# A two-helix minibinder against the bleomycin resistance protein

A tryptophan on a beta strand was the landmark of our site, with arginines to one side and a pair of loop phenylalanines to the other. It belonged to the bleomycin resistance protein from Streptomyces, and we set a 63-residue minibinder against it.

The target sequence: MSAERAVPVLRVRDMDTSLPWYARLGFHPRWEHRFGPGFPRYAELARGPVRLHLSEHGGDAPPDGLVYLRLADPGAVAAEFGARLRDQPWGPEAELRDPDGNRLRVGPLDD

The starting binder: NPEEVEELRGFLRELRAMLRENDARFARAAARGMSDEERDFYEIRRRLIHLDMAEVREALRAQ

Modelled complex:
């Protein structure tokens, strides 16, 4: 059975740079679109049920995106990226920046 | 530059063919009971093909 979901779309400049970075966060491509050499790439990434899209297209996703991810392992993510897991009024989180300046906040799963 | 114009028009022909194939694949998948993930893929790819066409049309206008 399907469920409604949000899929954030983040602007990236170079998919060859972004894919390895997102792989460290546990995201792997499910599919990719590119018409041909010299054309922008677009990819859907997955980590379990979580989906993100990365777009090289100008005028598609705006730069400097922000996403909050609820993941099973925020401490391990923080350690992988050398980020601190900080207590905030809304809960503990780490904040990451991808190679393009998109911000990824990582906190624990819902109770 | 006539060579660049012909190359860009060639890209448009290829993109139109890609769009037709995407829509044909969508129709076949719909006939067999398409999942939501398959539907999203074809719909998103259709939009991306249109974005690629827009880039080529903009390049043609600059000629």
């Amino acid at each position: 059975m399907s469920a409604e979901r949000a899929v954030p779309v983040l602007r990236v400049r170079d998919m060859d740079t972004s894919l390895p970075w997102y792989a460290r966060l546990g995201f792997h491509p499910r599919w990719e679109h590119r018409f041909g050499p010299g054309f922008p790439r677009y990819a859907e990434l997955a980590r379990g049920p979580v989906r993100l899209h990365l777009s090289e297209h100008g005028g598609d996703a705006p730069p400097d995106g922000l996403v909050y991810l609820r993941l099973a392992d925020p401490g391990a993510v923080a350690a992988e990226f050398g980020a601190r897991l900080r207590d905030q009024p809304w809960g503990p989180e780490a904040e990451l920046r991808d190679p393009d300046g998109n911000r990824l906040r990582v906190g624990p799963l819902d109770d | 530059n006539p060579e660049e114009v012909e190359e860009l028009r060639g890209f448009l022909r290829e993109l139109r063919a890609m769009l037709r194939e995407n829509d044909a694949r969508f129709a076949r998948a719909a006939a067999r009971g398409m999942s939501d993930e398959e539907r999203d893929f074809y719909e998103i790819r259709r939009r991306l093909i249109h974005l690629d066409m827009a880039e080529v049309r903009e390049a043609l206008r600059a000629q």

Every structure and outcome here was predicted by computation, and none was tested experimentally.

The binder's second helix ran across that tryptophan, Trp31, while its first leaned on the target's Phe35 and Phe39. Each design was built on the baseline, the best binder so far, and compared with it.

## Arg45Lys/Leu48Glu

We began on the second helix, where Arg45 grazed the target's His33 and Leu48 packed against His33 and Tyr42. The variant showed greatly reduced predicted binding, and we kept the starting baseline. It could not be placed reliably on the target. Burying a carboxylate against aromatic rings may have been costly, though the lysine could also have contributed.

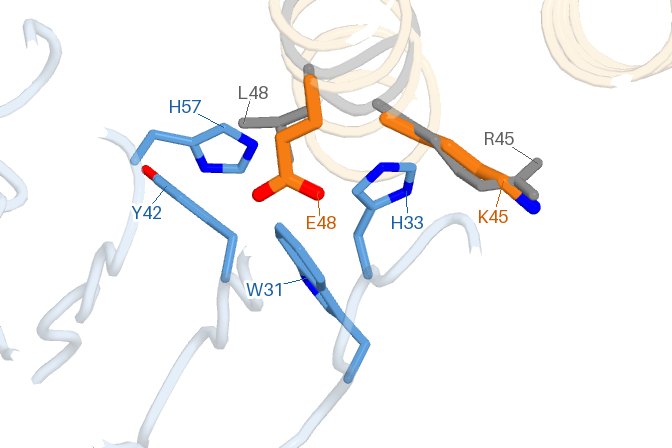
Arg45Lys/Leu48Glu overlaid on the baseline pose near target Trp31, His33 and Tyr42, with old side chains gray, new ones orange and target residues blue. The close-ups each come from a single predicted structure, whose polar contacts are dashed; some don't hold up in repeat predictions, and the text doesn't count them.

## Ile44Leu/Arg45Ser

Ile44 rested on the target's Trp31 and Tyr42, next to the lightly engaged Arg45. In summary, this pair was a large predicted setback. No trustworthy complex emerged. Leucine branches differently from isoleucine and serine is far shorter than arginine, so either might have disturbed the fit.

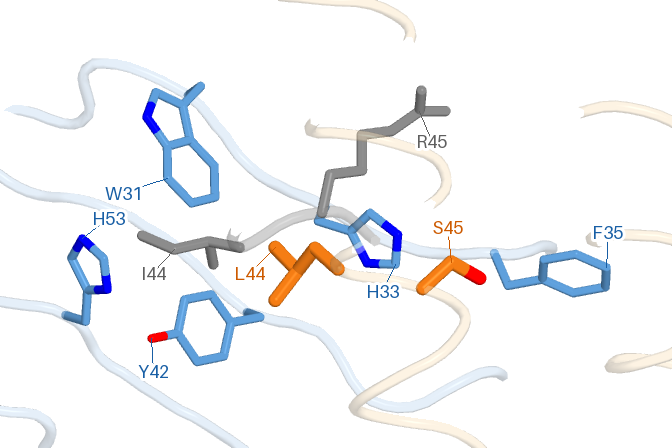
Ile44Leu/Arg45Ser beside target Trp31, His33 and Tyr42.

## Glu14Gly/Leu48Phe

Glu14, on the first helix, lay against the target's Phe35, and Leu48 against His33 and Tyr42. The variant's affinity was estimated to be far below the baseline's, and its position was uncertain. Glycine tends to loosen helices, and phenylalanine may have been too bulky for the leucine's place.

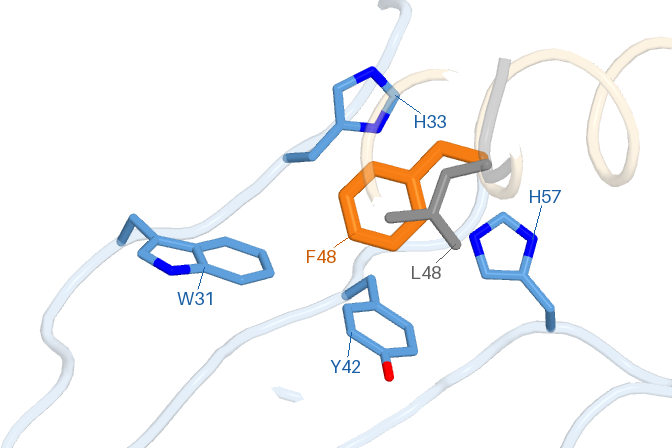
Leu48Phe among target Trp31, His33, Tyr42 and His57.

## Phe11Ile/Asp36Asn/Glu37Gln

Phe11 packed on the target's Phe35 and Phe39, Asp36 hydrogen-bonded to its Ser2, and Glu37 formed salt bridges with its Arg30 and Arg51. Together the mutations appeared to impair predicted binding. Ile11 still reached both rings, but Asn36 had no steady partner and Gln37 offered only a hydrogen bond to Arg30. Elsewhere, binder Leu48 gained contact with target His57, while binder Glu55 lost its packing on target Pro40. Removing negative charge opposite the arginines was a plausible cause.

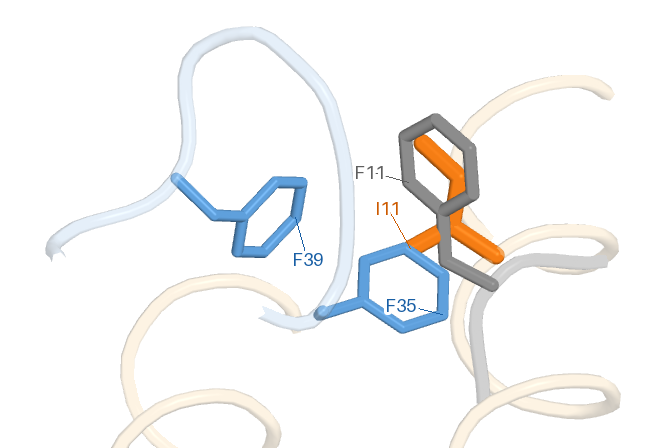
Phe11Ile against target Phe35 and Phe39.

## Asp36Glu/Glu37Ala

Here we had the same acids, Asp36 on the target's Ser2 and Glu37 between its Arg30 and Arg51. The variant showed much weaker predicted binding, with no dependable pose. Alanine cannot form salt bridges, and a longer acid next door probably could not stand in.

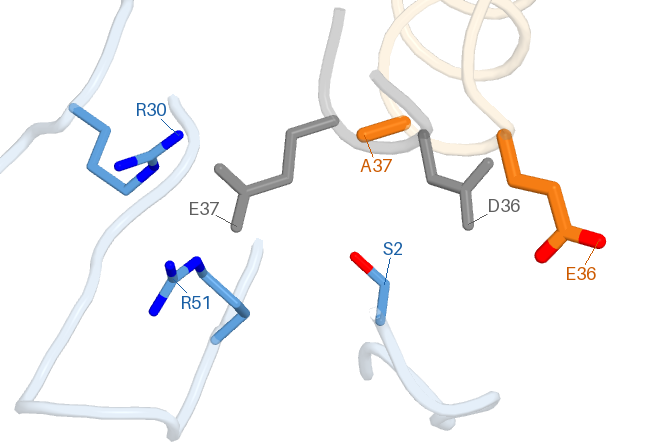
Asp36Glu/Glu37Ala near target Ser2, Arg30 and Arg51.

## Leu48Arg/Asp52Asn

Leu48 covered the target's His33 and Tyr42. One turn along, Asp52 hydrogen-bonded to target His33 and His57 and touched Phe39. The verdict was a major predicted setback, and the binder found no convincing placement. Arginine may have crowded the rings, while asparagine removed a charge that probably suited the histidines.

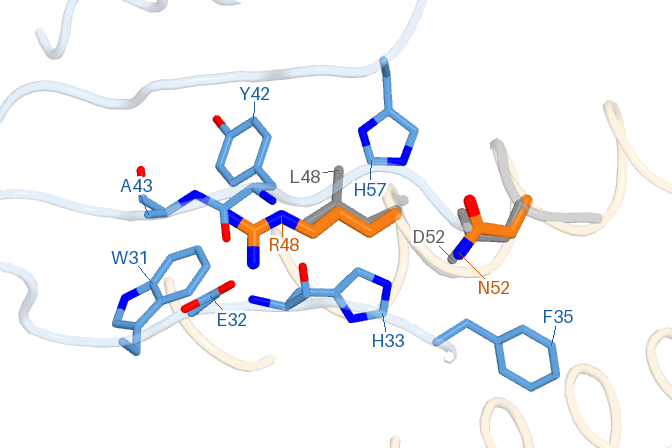
Leu48Arg/Asp52Asn overlaid on the baseline pose near target His33, Tyr42 and His57.

## Ala31Arg/Ile44Thr

The binder's Ala31 had no steady target contact, whereas Ile44 sat on the target's Trp31 and Tyr42. Affinity was estimated to be higher, and this design became the baseline. Thr44 kept that packing, the new Arg31 stayed off the interface, and binder Asp36 gained a backbone hydrogen bond to target Arg5. Threonine is branched like isoleucine but smaller and more polar, which perhaps suited these rings, though we could not separate the two mutations.

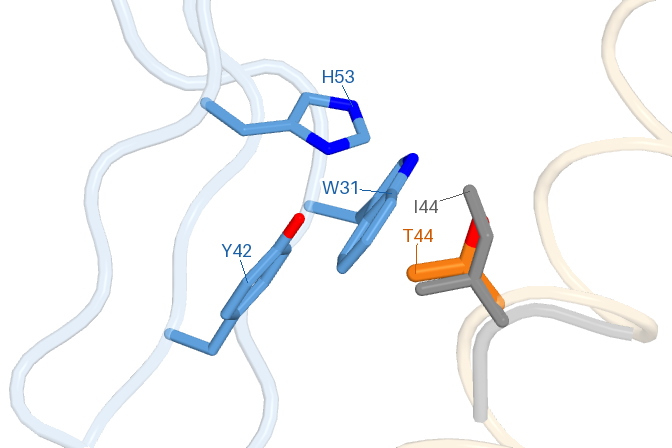
Ile44Thr beside target Trp31, Tyr42 and His53.

## Phe11His/Glu14Leu/Thr44Ile

Phe11 and Glu14 both leaned on the target's Phe35, with Phe11 also reaching Phe39, and Thr44 lay on its Trp31 and Tyr42. The trio appeared to impair predicted binding severely, leaving the pose unresolved. Isoleucine had been accommodated in the starting design, so suspicion also fell on the first helix, where polar histidine may have been a poor partner for the phenylalanines.

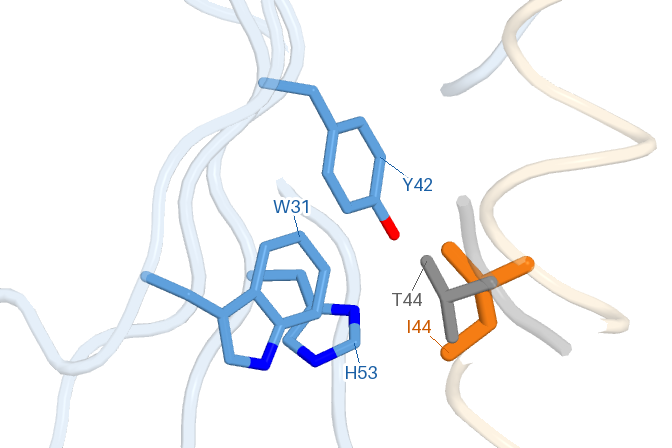
Thr44Ile beside target Trp31, Tyr42 and His53.

## Phe41Tyr/Glu55Ile

Phe41 packed on the target's Trp31, and Glu55 only brushed its Pro40. The variant showed improved predicted binding, so both mutations were carried forward. Tyr41 stayed on the tryptophan, and Ile55 packed on target Phe39 as well as Pro40. A hydrophobic side chain plausibly suited this nonpolar loop better than an acid did. The gain came despite the loss of hydrogen bonds from binder Asp36 to target Arg5 and from binder Asp52 to target His57.

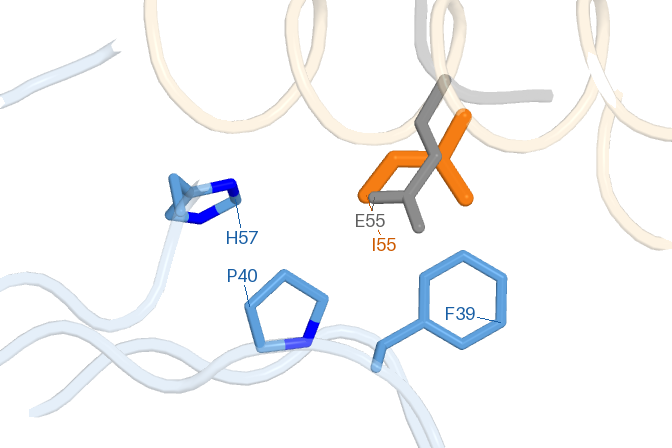
Glu55Ile near target Phe39, Pro40 and His57.

## Met18Asn/Glu37Asp/Asp40Ile

Met18 rested on the target's Phe35. Glu37 paired with target Arg30 and Arg51, close to the like-charged Glu44, and Asp40 paired with target Arg5. In sum, the design was a predicted improvement and became our baseline.

Asp37 now formed salt bridges with Arg5, Arg30 and Arg51 and packed against Arg30, though it remained near Glu44. Asn18 only skimmed Phe35, and Ile40 lightly touched the target's Arg5, Glu44 and His53. The shorter acid may have fitted the arginine cluster better, taking over the pairing that Asp40 gave up, but no design isolated it.

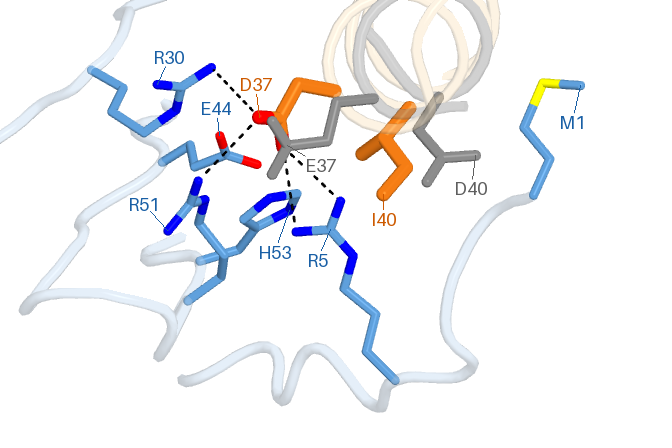
Glu37Asp/Asp40Ile among target Arg5, Arg30, Glu44 and Arg51.

## Asp37Leu/Leu51Lys

Asp37 engaged the target's arginine cluster, and Leu51 packed on its His57 and Asp60. Estimated affinity fell far below the baseline's, and no reliable complex was found. Leucine left the arginines without their acidic partner, and any attraction between lysine and Asp60 apparently could not compensate.

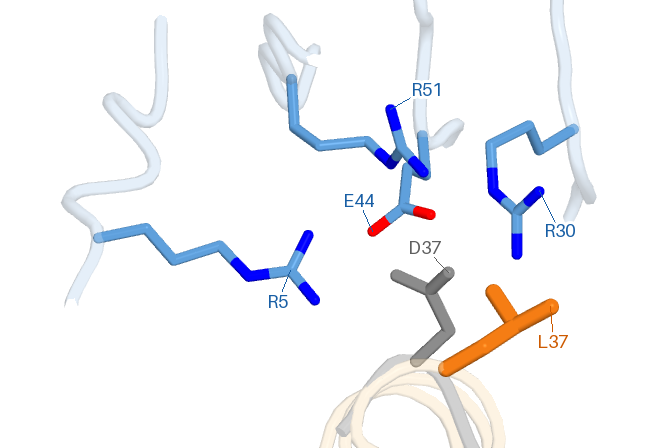
Asp37Leu overlaid on the baseline pose near target Arg5, Arg30 and Arg51.

## Tyr41Ile/Asp52Trp

Tyr41 lay on the target's Trp31, while Asp52 hydrogen-bonded to its His33 and touched Phe39. These mutations appeared to weaken predicted binding sharply, and the placement became uncertain. One removed a ring from beside the tryptophan and the other put a very large ring in a small polar position. Either could have been responsible.

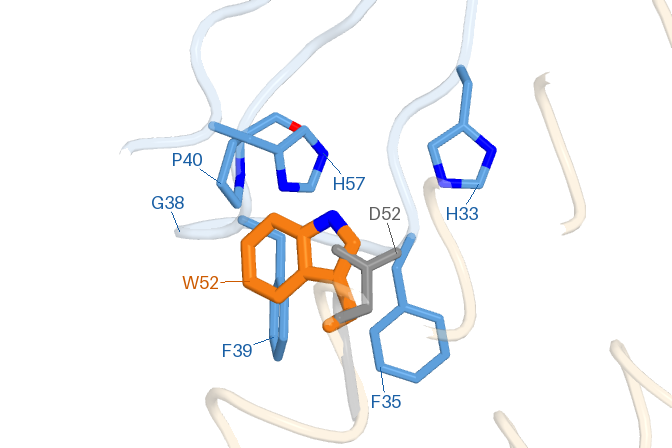
Asp52Trp overlaid on the baseline pose near target His33, Phe39 and His57.

## Leu48His/Ile55Glu

Leu48 now contacted the target's His33, Tyr42 and His57, and Ile55 covered its Phe39 and Pro40. The variant showed a steep drop in predicted binding, without a credible pose. Both mutations made hydrophobic contacts more polar. Since earlier baselines had tolerated Glu55, the histidine was perhaps the larger problem.

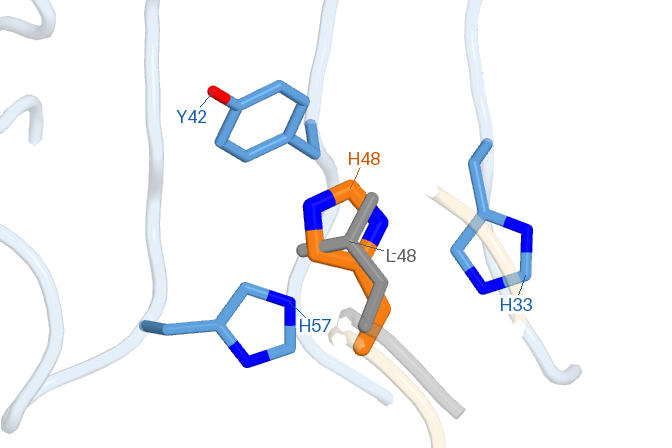
Leu48His among target His33, Tyr42 and His57.

## Thr44Ile/Arg45Ser

Thr44 packed on the target's Trp31 and Tyr42, and Arg45 brushed its His33. The upshot was a large predicted setback. The new residues kept those same contacts, yet binder Asp37 lost its packing on target Arg30 and its salt bridge to Arg51, and binder Asp52 lost its hydrogen bond to His33. Losses on both sides of the mutations suggested that the helix had shifted.

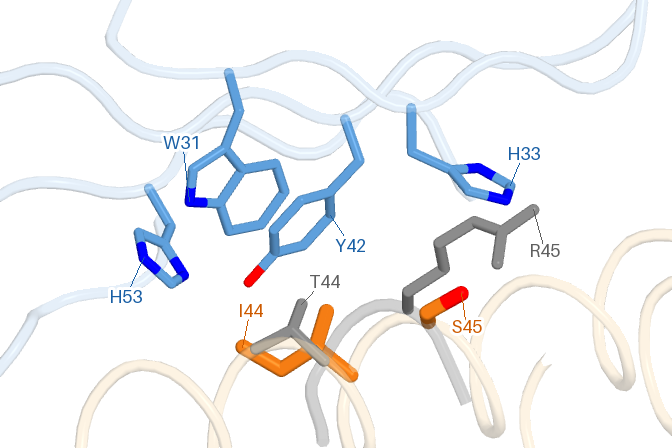
Thr44Ile/Arg45Ser beside target Trp31, His33 and Tyr42.

## Ile40Gln/Arg45Asn

Both old residues made only glancing contacts, Ile40 with the target's Arg5, Glu44 and His53, and Arg45 with its His33. The variant's affinity was estimated to be much lower than the baseline's. Gln40 remained peripheral, also brushing target Val7, and Asn45 actually gained a hydrogen bond to His33. Binder Asp37 stopped packing on target Arg30 but also moved away from Glu44. These contacts did not explain so large a drop.

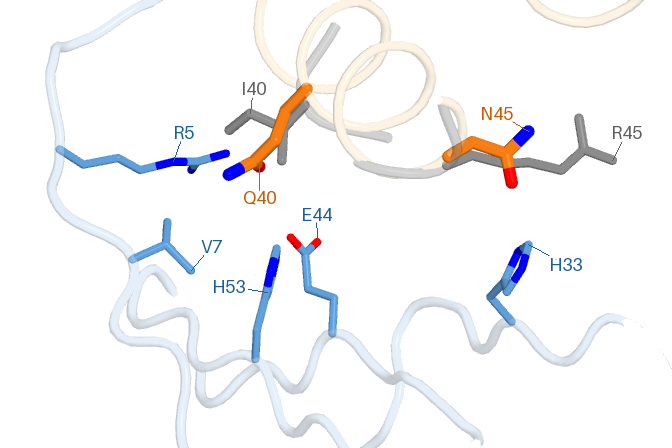
Ile40Gln/Arg45Asn near target Arg5, His33, Glu44 and His53.

## Asp37Tyr/Tyr41Phe

Asp37 paired with the target's Arg5, Arg30 and Arg51, and Tyr41 lay on its Trp31. The combination appeared to impair predicted binding greatly, and the baseline stood. Tyr37 packed on Arg30 and Arg51 and hydrogen-bonded to the latter, but the salt bridges were gone. Phe41 still met the tryptophan, as it had at the start, so the missing charge was the likelier cause.

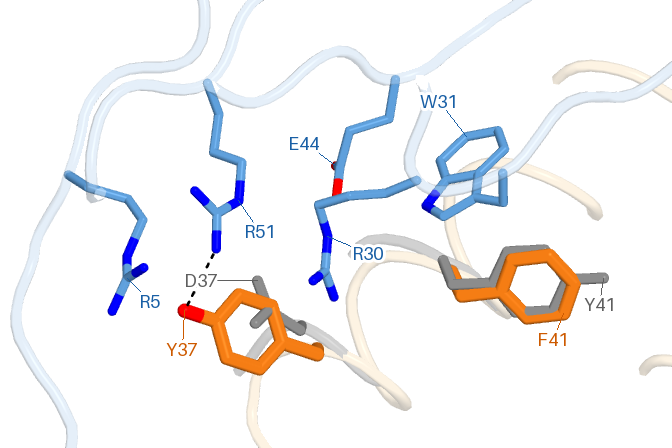
Asp37Tyr/Tyr41Phe near target Arg5, Arg30, Trp31 and Arg51.

## The resulting binder

Our best design carried Met18Asn/Ala31Arg/Glu37Asp/Asp40Ile/Phe41Tyr/Ile44Thr/Glu55Ile. It was predicted to bind far better than the start, with a confidently modelled interface.

Its sequence: NPEEVEELRGFLRELRANLRENDARFARAARRGMSDDERIYYETRRRLIHLDMAIVREALRAQ

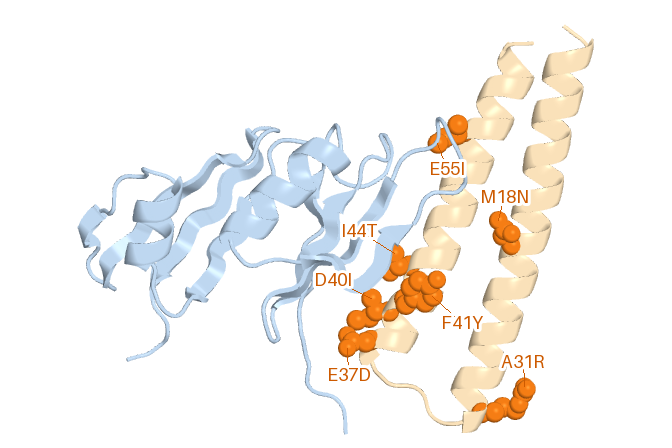
The final complex, with the target pale blue, the binder pale orange and side chains that differ from the start as orange spheres.

## What this target wanted

Mutations always came in groups, so each preference was an inference. The predictions favored an acid at binder position 37, facing the target's Arg5, Arg30 and Arg51, with aspartate in the best design. They favored an aromatic ring at 41 and a small branched threonine at 44 against target Trp31, leucine at 48 on His33 and Tyr42, and aspartate at 52 bonding to His33.

Along the target's loops, the favored binder put Phe11, Glu14 and Leu15 on Phe35, and hydrophobic Ile55 and Val56 on Phe39. Its Leu51 covered target His57 and Asp60, its Arg47 paired with Asp60, and its Asp36 bonded to Ser2.

The predictions argued against removing the acids at 37 or 52, and against charged or aromatic side chains at 48. They also favored leaving binder Arg45 alone: it hardly touched the target, yet every design that replaced it fared far worse.